Designing a minibinder for a phage tail protein

An exposed protein strand poses a chemical problem: its backbone and charged side chains are already well served by water, and a binder must repay the cost of displacing it. Here the site lies on a phage tail protein from Acetobacterium wieringae and mixes strands and loops, with charged and nonpolar groups side by side.

Target sequence: MADSIIITTSKGREKLAKASVGAITLPAITQIGFGTGGHNIGTGEPTQPDPAATVVPGEVVKKDIESYTFPIATTVSILGILDQSEGNGHSISAYGLYDSAGDLIVLMHTVPSPKTAETRFERSINNAF

Starting 63-residue binder: MTIVTLTNRDGKVRVFELNSPLRRRSYRYRDGYFDIVEDDSNGSVLIQGTPVEDIESVEVEEV

Co-folded model of the target and the binder:
Amino acid sequence: MADSIIITTSKGREKLAKASVGAITLPAITQIGFGTGGHNIGTGEPTQPDPAATVVPGEVVKKDIESYTFPIATTVSILGILDQSEGNGHSISAYGLYDSAGDLIVLMHTVPSPKTAETRFERSINNAF
Amino acid sequence: MTIVTLTNRDGKVRVFELNSPLRRRSYRYRDGYFDIVEDDSNGSVLIQGTPVEDIESVEVEEV
């Protein structure tokens, strides 16, 4: 029973392939989107993310990533924050990482987590290579 | 099952179930905050961060 599912999108995989031979310079991940889709409404279980997606399902906020770390050499951990004025009244169940060219590179579906004005919502996403 | 009951000085009460089949939650004190964090296979989310100065009590109960 999966509590979250993460993928690299088709666009992200295309860019990685091209960057591997220097055909492009790989654009940096710069933004995170927060959305309300990507789960089974009856059970809360995340559904398989669509590799062809270009936008986070049900996206309600898109903003700059707060920070990043490398917990191990091949994994980046990206932090995104919804402050007290953002995303209120929604249950967040989908997250996306966008690069500086505006393309969706990583898509994650999770069990839903409610956002209220009383909370600072901080999501970390571990993207392994 | 662990239940955390957070009572704020203003009288608001919040109750958190820490574990269920799809949800793994924990609590921590973090530089002036009391946090409820939920972990999953690919990261974590802070679902409640409360300044310690706003807290009347934290009760942790095993059921």
């Amino acid at each position: 029973m999966a509590d979250s599912i993460i993928i690299t999108t088709s666009k992200g995989r295309e860019k990685l392939a091209k960057a591997s031979v220097g055909a492009i310079t790989l654009p940096a991940i710069t933004q995170i989107g927060f959305g309300t889709g990507g789960h089974n409404i009856g059970t809360g279980e995340p559904t398989q993310p669509d590799p062809a997606a270009t936008v986070v399902p049900g996206e309600v906020v898109k903003k700059d990533i707060e920070s990043y770390t490398f917990p191990i050499a091949t994994t980046v951990s990206i932090l995104g924050i919804l402050d007290q004025s953002e995303g209120n009244g929604h249950s967040i169940s989908a997250y996306g990482l966008y690069d500086s060219a505006g393309d969706l590179i990583v898509l994650m579906h999770t069990v839903p987590s409610p956002k209220t004005a009383e909370t600072r919502f901080e999501r970390s996403i571990n993207n392994a290579f | 099952m662990t239940i955390v009951t957070l009572t704020n000085r203003d009288g608001k009460v919040r109750v958190f179930e820490l574990n269920s089949p799809l949800r793994r939650r924990s609590y921590r004190y973090r530089d002036g905050y009391f946090d409820i964090v939920e972990d999953d296979s690919n990261g974590s989310v802070l679902i409640q961060g409360t300044p310690v100065e706003d807290i009347e009590s934290v009760e942790v109960e095993e059921v």

All structures and outcomes here come from computation, not measurement. Each trial makes replacements in the best binder so far, called the reference, and they are carried forward only if they improve on it.

1. K12F/V45N replaces a lysine salt-bridged to target E118 and a strand valine resting on target F121 and R123. The variant is predicted to associate less readily than the reference. No reliable pose emerges; losing either the charge pair or the nonpolar contact could be responsible.

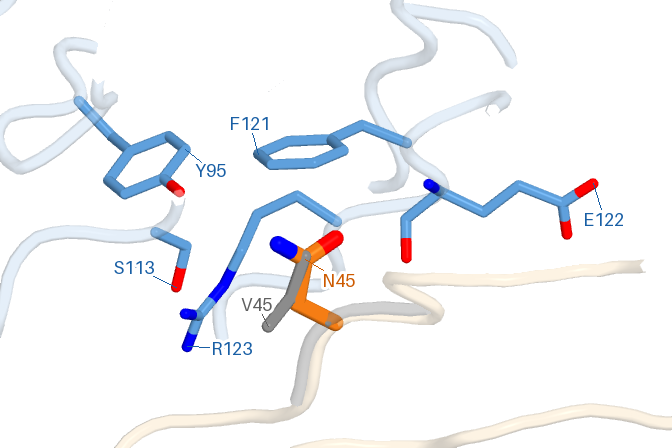
V45N near target F121, E122 and R123, with the old side chain gray, the new one orange and target residues blue. These views use one predicted model apiece and draw its polar contacts as dashes; the description keeps to bonds found in a majority of the models.

2. R14E/Q48R changes another salt-bridge partner of target E118 and a glutamine grazing target T119. Our model suggests that this hinders recognition. E14 holds no steady contact, and R48 only brushes target E118 and T119. Reversing the charge near an acid may contribute.

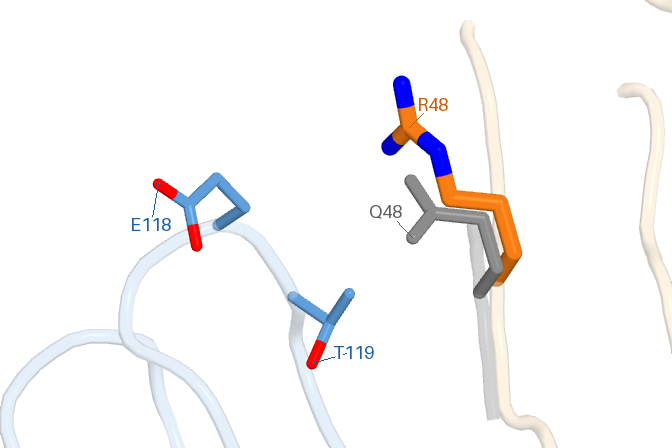
Q48R with target E118 and T119.

3. V45I/L46I alters two strand residues, the first against target F121 and R123, the second packed and backbone-paired with target E122. The variant is expected to bind less tightly than the reference. Both isoleucines keep those contacts, leaving the decline unexplained.

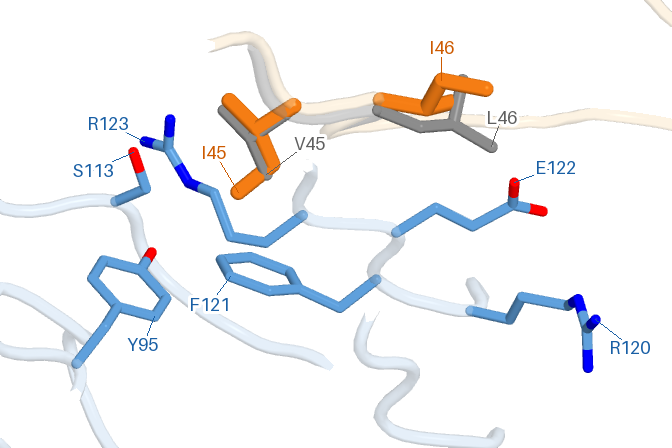
V45I/L46I with target F121, E122 and R123.

4. N42S/I47V shortens a loop asparagine, which hydrogen-bonds to target S4 and N126 and touches target I6, and an isoleucine skimming target T119. The modelled interface is much less stable, with no trustworthy pose. Serine may be too short for the asparagine's network, though I47V is not tested separately.

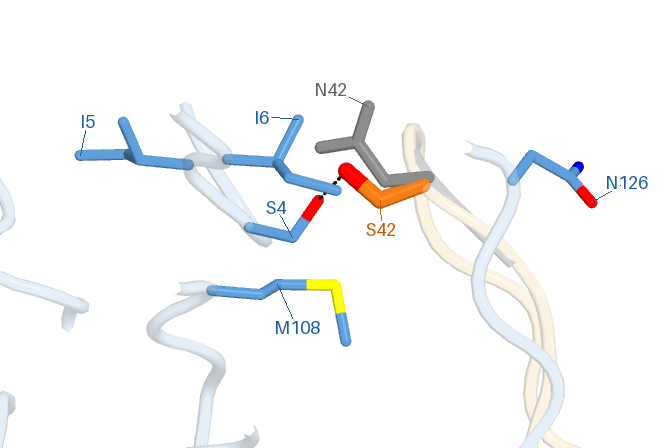
N42S with target S4, I6 and N126.

5. R23Y/S41G removes loop side chains that hydrogen-bond to the target's P112 backbone and D3, respectively. The binder is predicted to bind less tightly. Neither new residue holds a contact, and binder L22 leaves target M1 and V111, suggesting that one or both loops lose their anchoring.

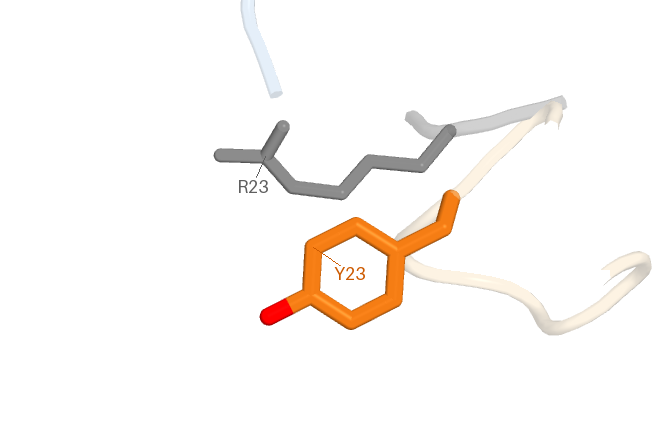
R23Y, with the old binder laid onto the new pose and no target residue near enough to draw.

6. L22F/S41Q enlarges the loop leucine lying on target M1 and V111 and the serine bonded to target D3. The variant is predicted to associate far less readily. Crowding at either position is possible, but there is no dependable pose to show it.

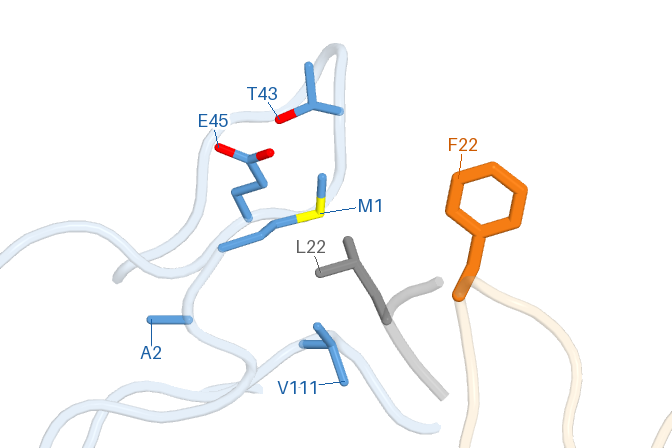
L22F laid onto the earlier design's pose, near target M1, E45 and V111.

7. D35I/G49F changes two strand residues without steady target contacts. Our model suggests that this greatly enhances recognition, and the variant becomes the reference. F49 lies against target R120 and E122, while I35 makes no lasting contact. Elsewhere, binder R30 pairs with target E122 and binder I47 reaches target P114, although R14 loses its salt bridge. The ring probably helps by covering the nonpolar stems of two charged side chains, but an indirect contribution from I35 remains possible.

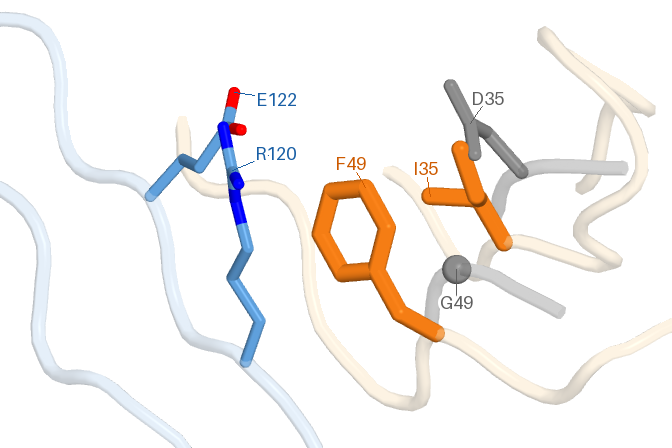
D35I/G49F with target R120 and E122.

8. L22Q/E38D changes the leucine now touching target M1, G44 and V111, and the glutamate hydrogen-bonded to target S113. The variant is expected to bind less tightly than the reference. Q22 disengages and D38 scarcely reaches the serine, so added polarity, shorter reach or both may be at fault.

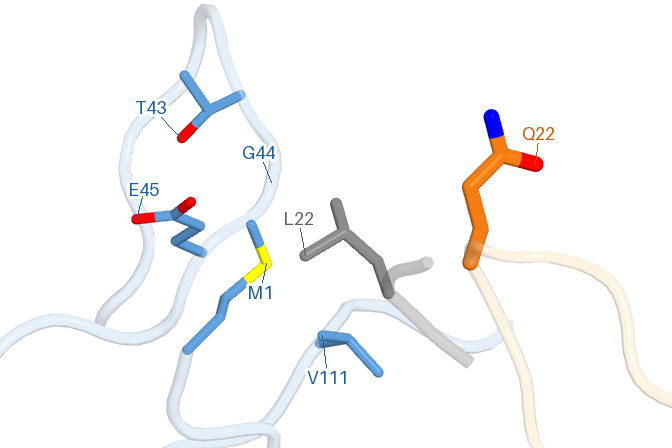
L22Q with target M1, G44 and V111.

9. E38T/L46Y replaces the same glutamate and the leucine backbone-paired with target E122. The computed interface is much less stable and has no credible pose. Threonine may fall short of target S113, or tyrosine may crowd the paired strands.

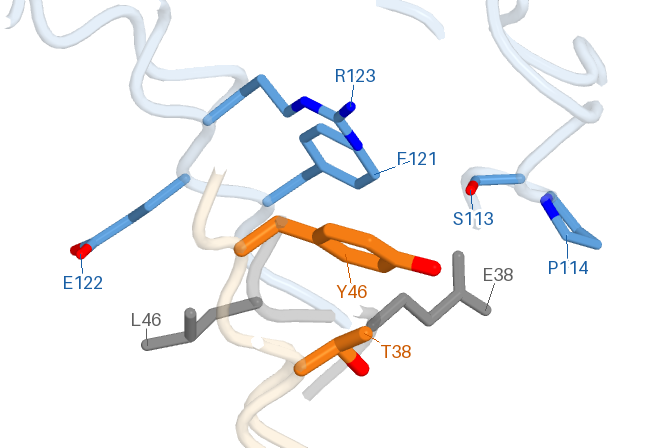
E38T/L46Y with target S113, F121 and E122.

10. L22A alone trims the leucine resting on target M1, G44 and V111. The binder is predicted to bind less tightly. Alanine makes no steady contact, and binder V45, I47 and Q48 each lose one. Together with the earlier glutamine and phenylalanine variants, this suggests that the patch suits a medium-sized aliphatic side chain.

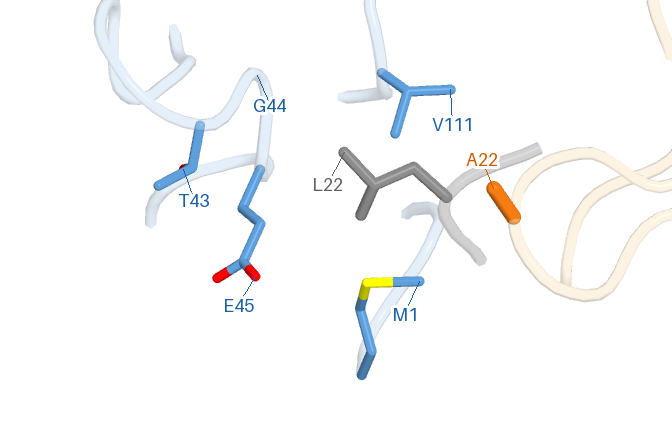
L22A with target M1, G44 and V111.

11. G43A adds a methyl group to a glycine lightly touching target R123, S124 and N126. The variant is predicted to associate far less readily, and no reliable pose remains. Glycine may be needed for close approach, or for a backbone conformation unfavorable to alanine; such light contacts cannot settle which.

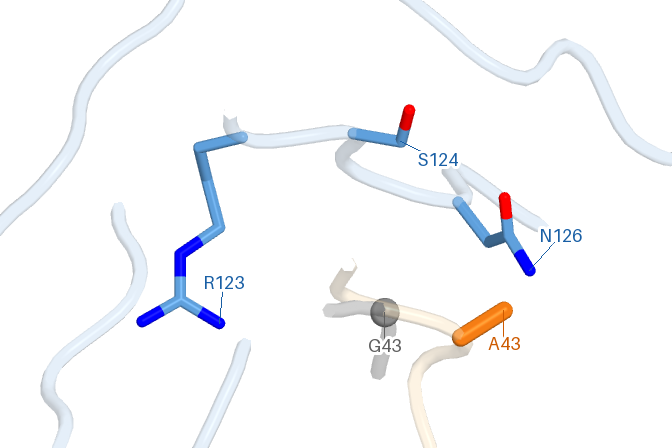
G43A with target R123, S124 and N126.

12. Q48L replaces a glutamine that now packs against and hydrogen-bonds to target T116. Our model suggests that this hinders recognition. Leucine settles on target T119 instead, and binder I47 loses target P114 and F121. The amide, which leucine lacks, may help position this end of the strand.

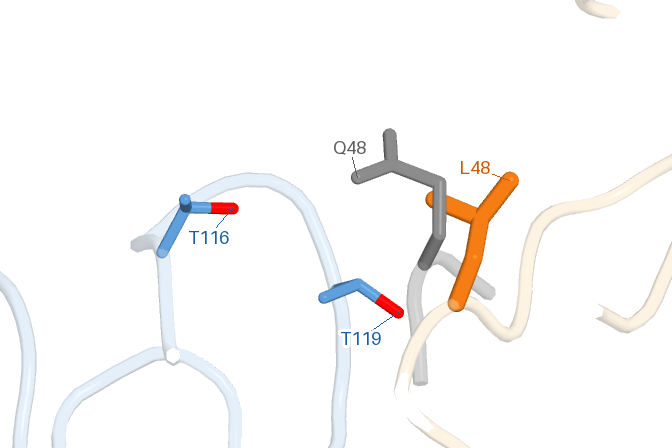
Q48L with target T116 and T119.

13. S41K changes the serine that bonds to target D3 through both backbone and side chain. The variant is expected to bind less tightly than the reference. Only the backbone bond survives, and lysine forms no salt bridge. A short hydroxyl side chain seems to suit this loop better than an opposite charge on a long tether.

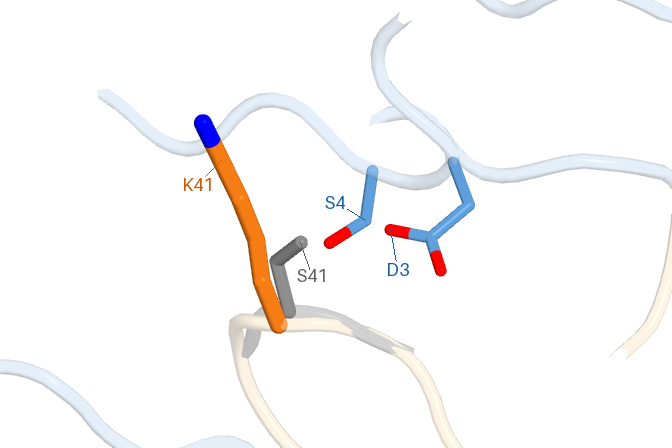
S41K with target D3 and S4.

14. F49M replaces the ring lying across target R120 and E122. The modelled interface is less stable. Methionine keeps target R120 and gains a backbone hydrogen bond to target T119, but loses target E122. A broad, rigid ring probably covers this surface better than a flexible chain.

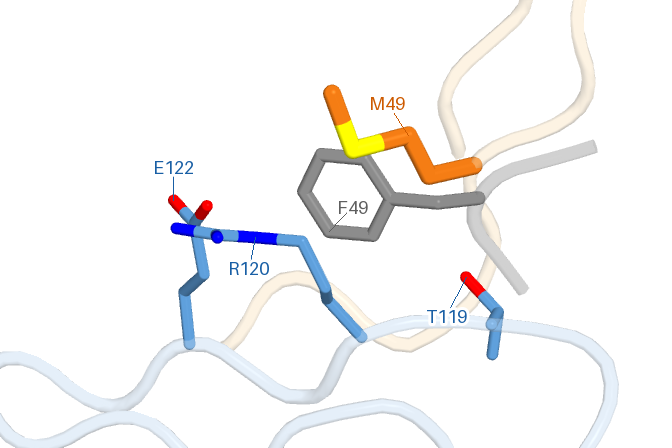
F49M with target T119, R120 and E122.

15. D40F replaces an aspartate that touches target D3, hydrogen-bonds to target S4 and forms a salt bridge with target R123. The binder is predicted to bind more tightly and becomes the reference. F40 packs against target D3, T110, V111 and R123. Binder R23 takes over the bond to target S113 from E38, and binder G43 bonds to target N126, while R30 loses its salt bridge. Burying nonpolar surface, and perhaps removing an acid beside target D3, seems to outweigh the lost polar contacts.

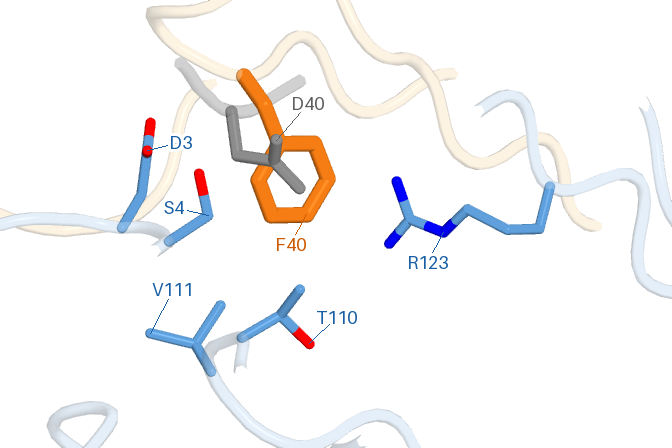
D40F with target D3, T110, V111 and R123.

16. R9K/D10S changes a loop arginine with no steady contact and an aspartate near the like-charged target E118. The variant is predicted to associate more readily and becomes the reference. S10 hydrogen-bonds to that glutamate and K9 stays unengaged, while binder K12 loses its salt bridge. Exchanging repulsion for a hydrogen bond is the likeliest explanation, although the two replacements are not separated.

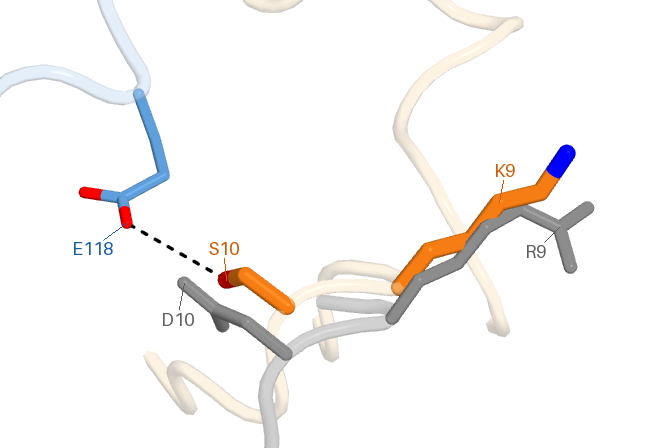
R9K/D10S with target E118.

17. S44E/F49M replaces a serine now bonded to the target's N126 backbone and the phenylalanine covering target R120 and E122, now also backbone-paired with the arginine. Our model suggests that this greatly hinders recognition. Yet M49 keeps those contacts, and E44 keeps its bond while adding a salt bridge to target R123 and packing on target M108 and S124 through N126. The contacts do not explain the loss. Partly burying a carboxylate may be costly, and F49M is already unfavorable alone in trial 14.

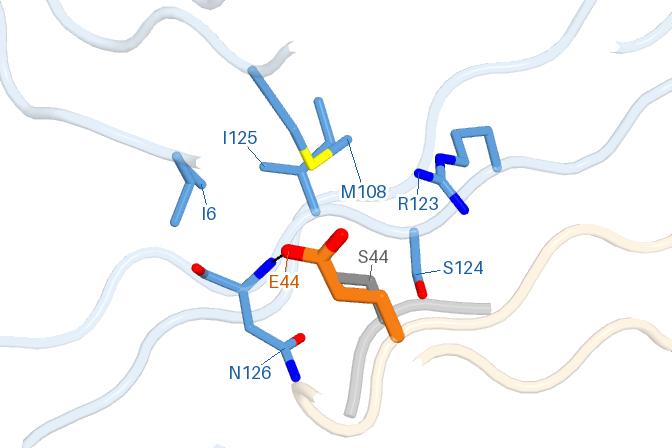
S44E with target M108, R123, S124, I125 and N126.

18. T50M lengthens a threonine that grazes target E118 and T119. The variant is expected to bind less tightly than the reference. Methionine packs on target T119, but binder N8 and K12 lose their hold on target E118, so the larger side chain may displace its neighbors.

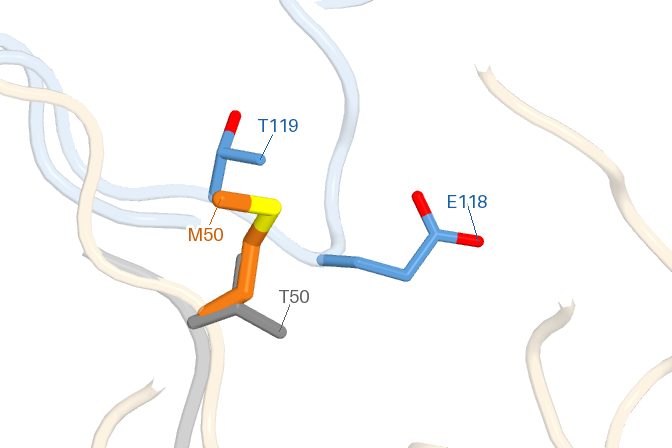
T50M with target E118 and T119.

The best design is the reference from trial 16, carrying R9K/D10S/D35I/D40F/G49F. Its interface is modelled with confidence, and its predicted binding is far better than the starting binder's.

Final sequence: MTIVTLTNKSGKVRVFELNSPLRRRSYRYRDGYFIIVEDFSNGSVLIQFTPVEDIESVEVEEV

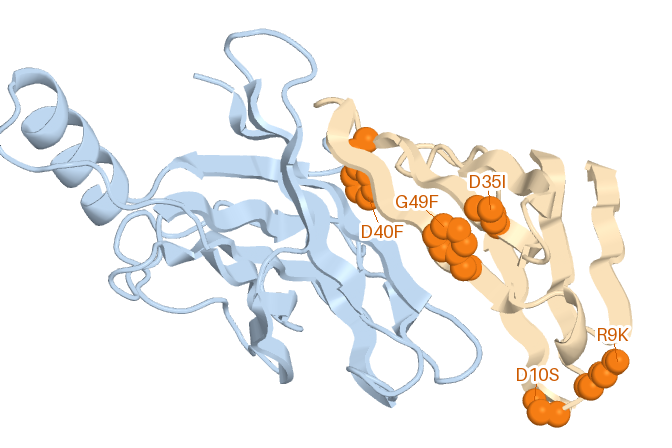
The final complex, with the target pale blue, the binder pale orange and side chains that differ from the start as orange spheres.

The predictions favor a binder that pairs a strand with the target's. In the final model, binder V45, I47 and F49 pair with target S124, E122 and R120, a one-residue shift from the starting register. Binder L46 and Q48 rest on target F121. Aromatic rings are favored at binder position 40, against target T110, V111 and R123, and at 49, across target R120 and E122.

Around that strand, the predictions favor leucine at binder position 22 for target M1 and V111, serine at 41 for target D3, glycine at 43 and glutamine at 48. More tentatively, they favor arginine at 23 for target P112 and S113, and a neutral hydrogen-bond donor at 10 for target E118. They argue against acids near target E118, extra bulk at binder positions 41, 43 and 50, and assuming that another salt bridge or contact must improve the design.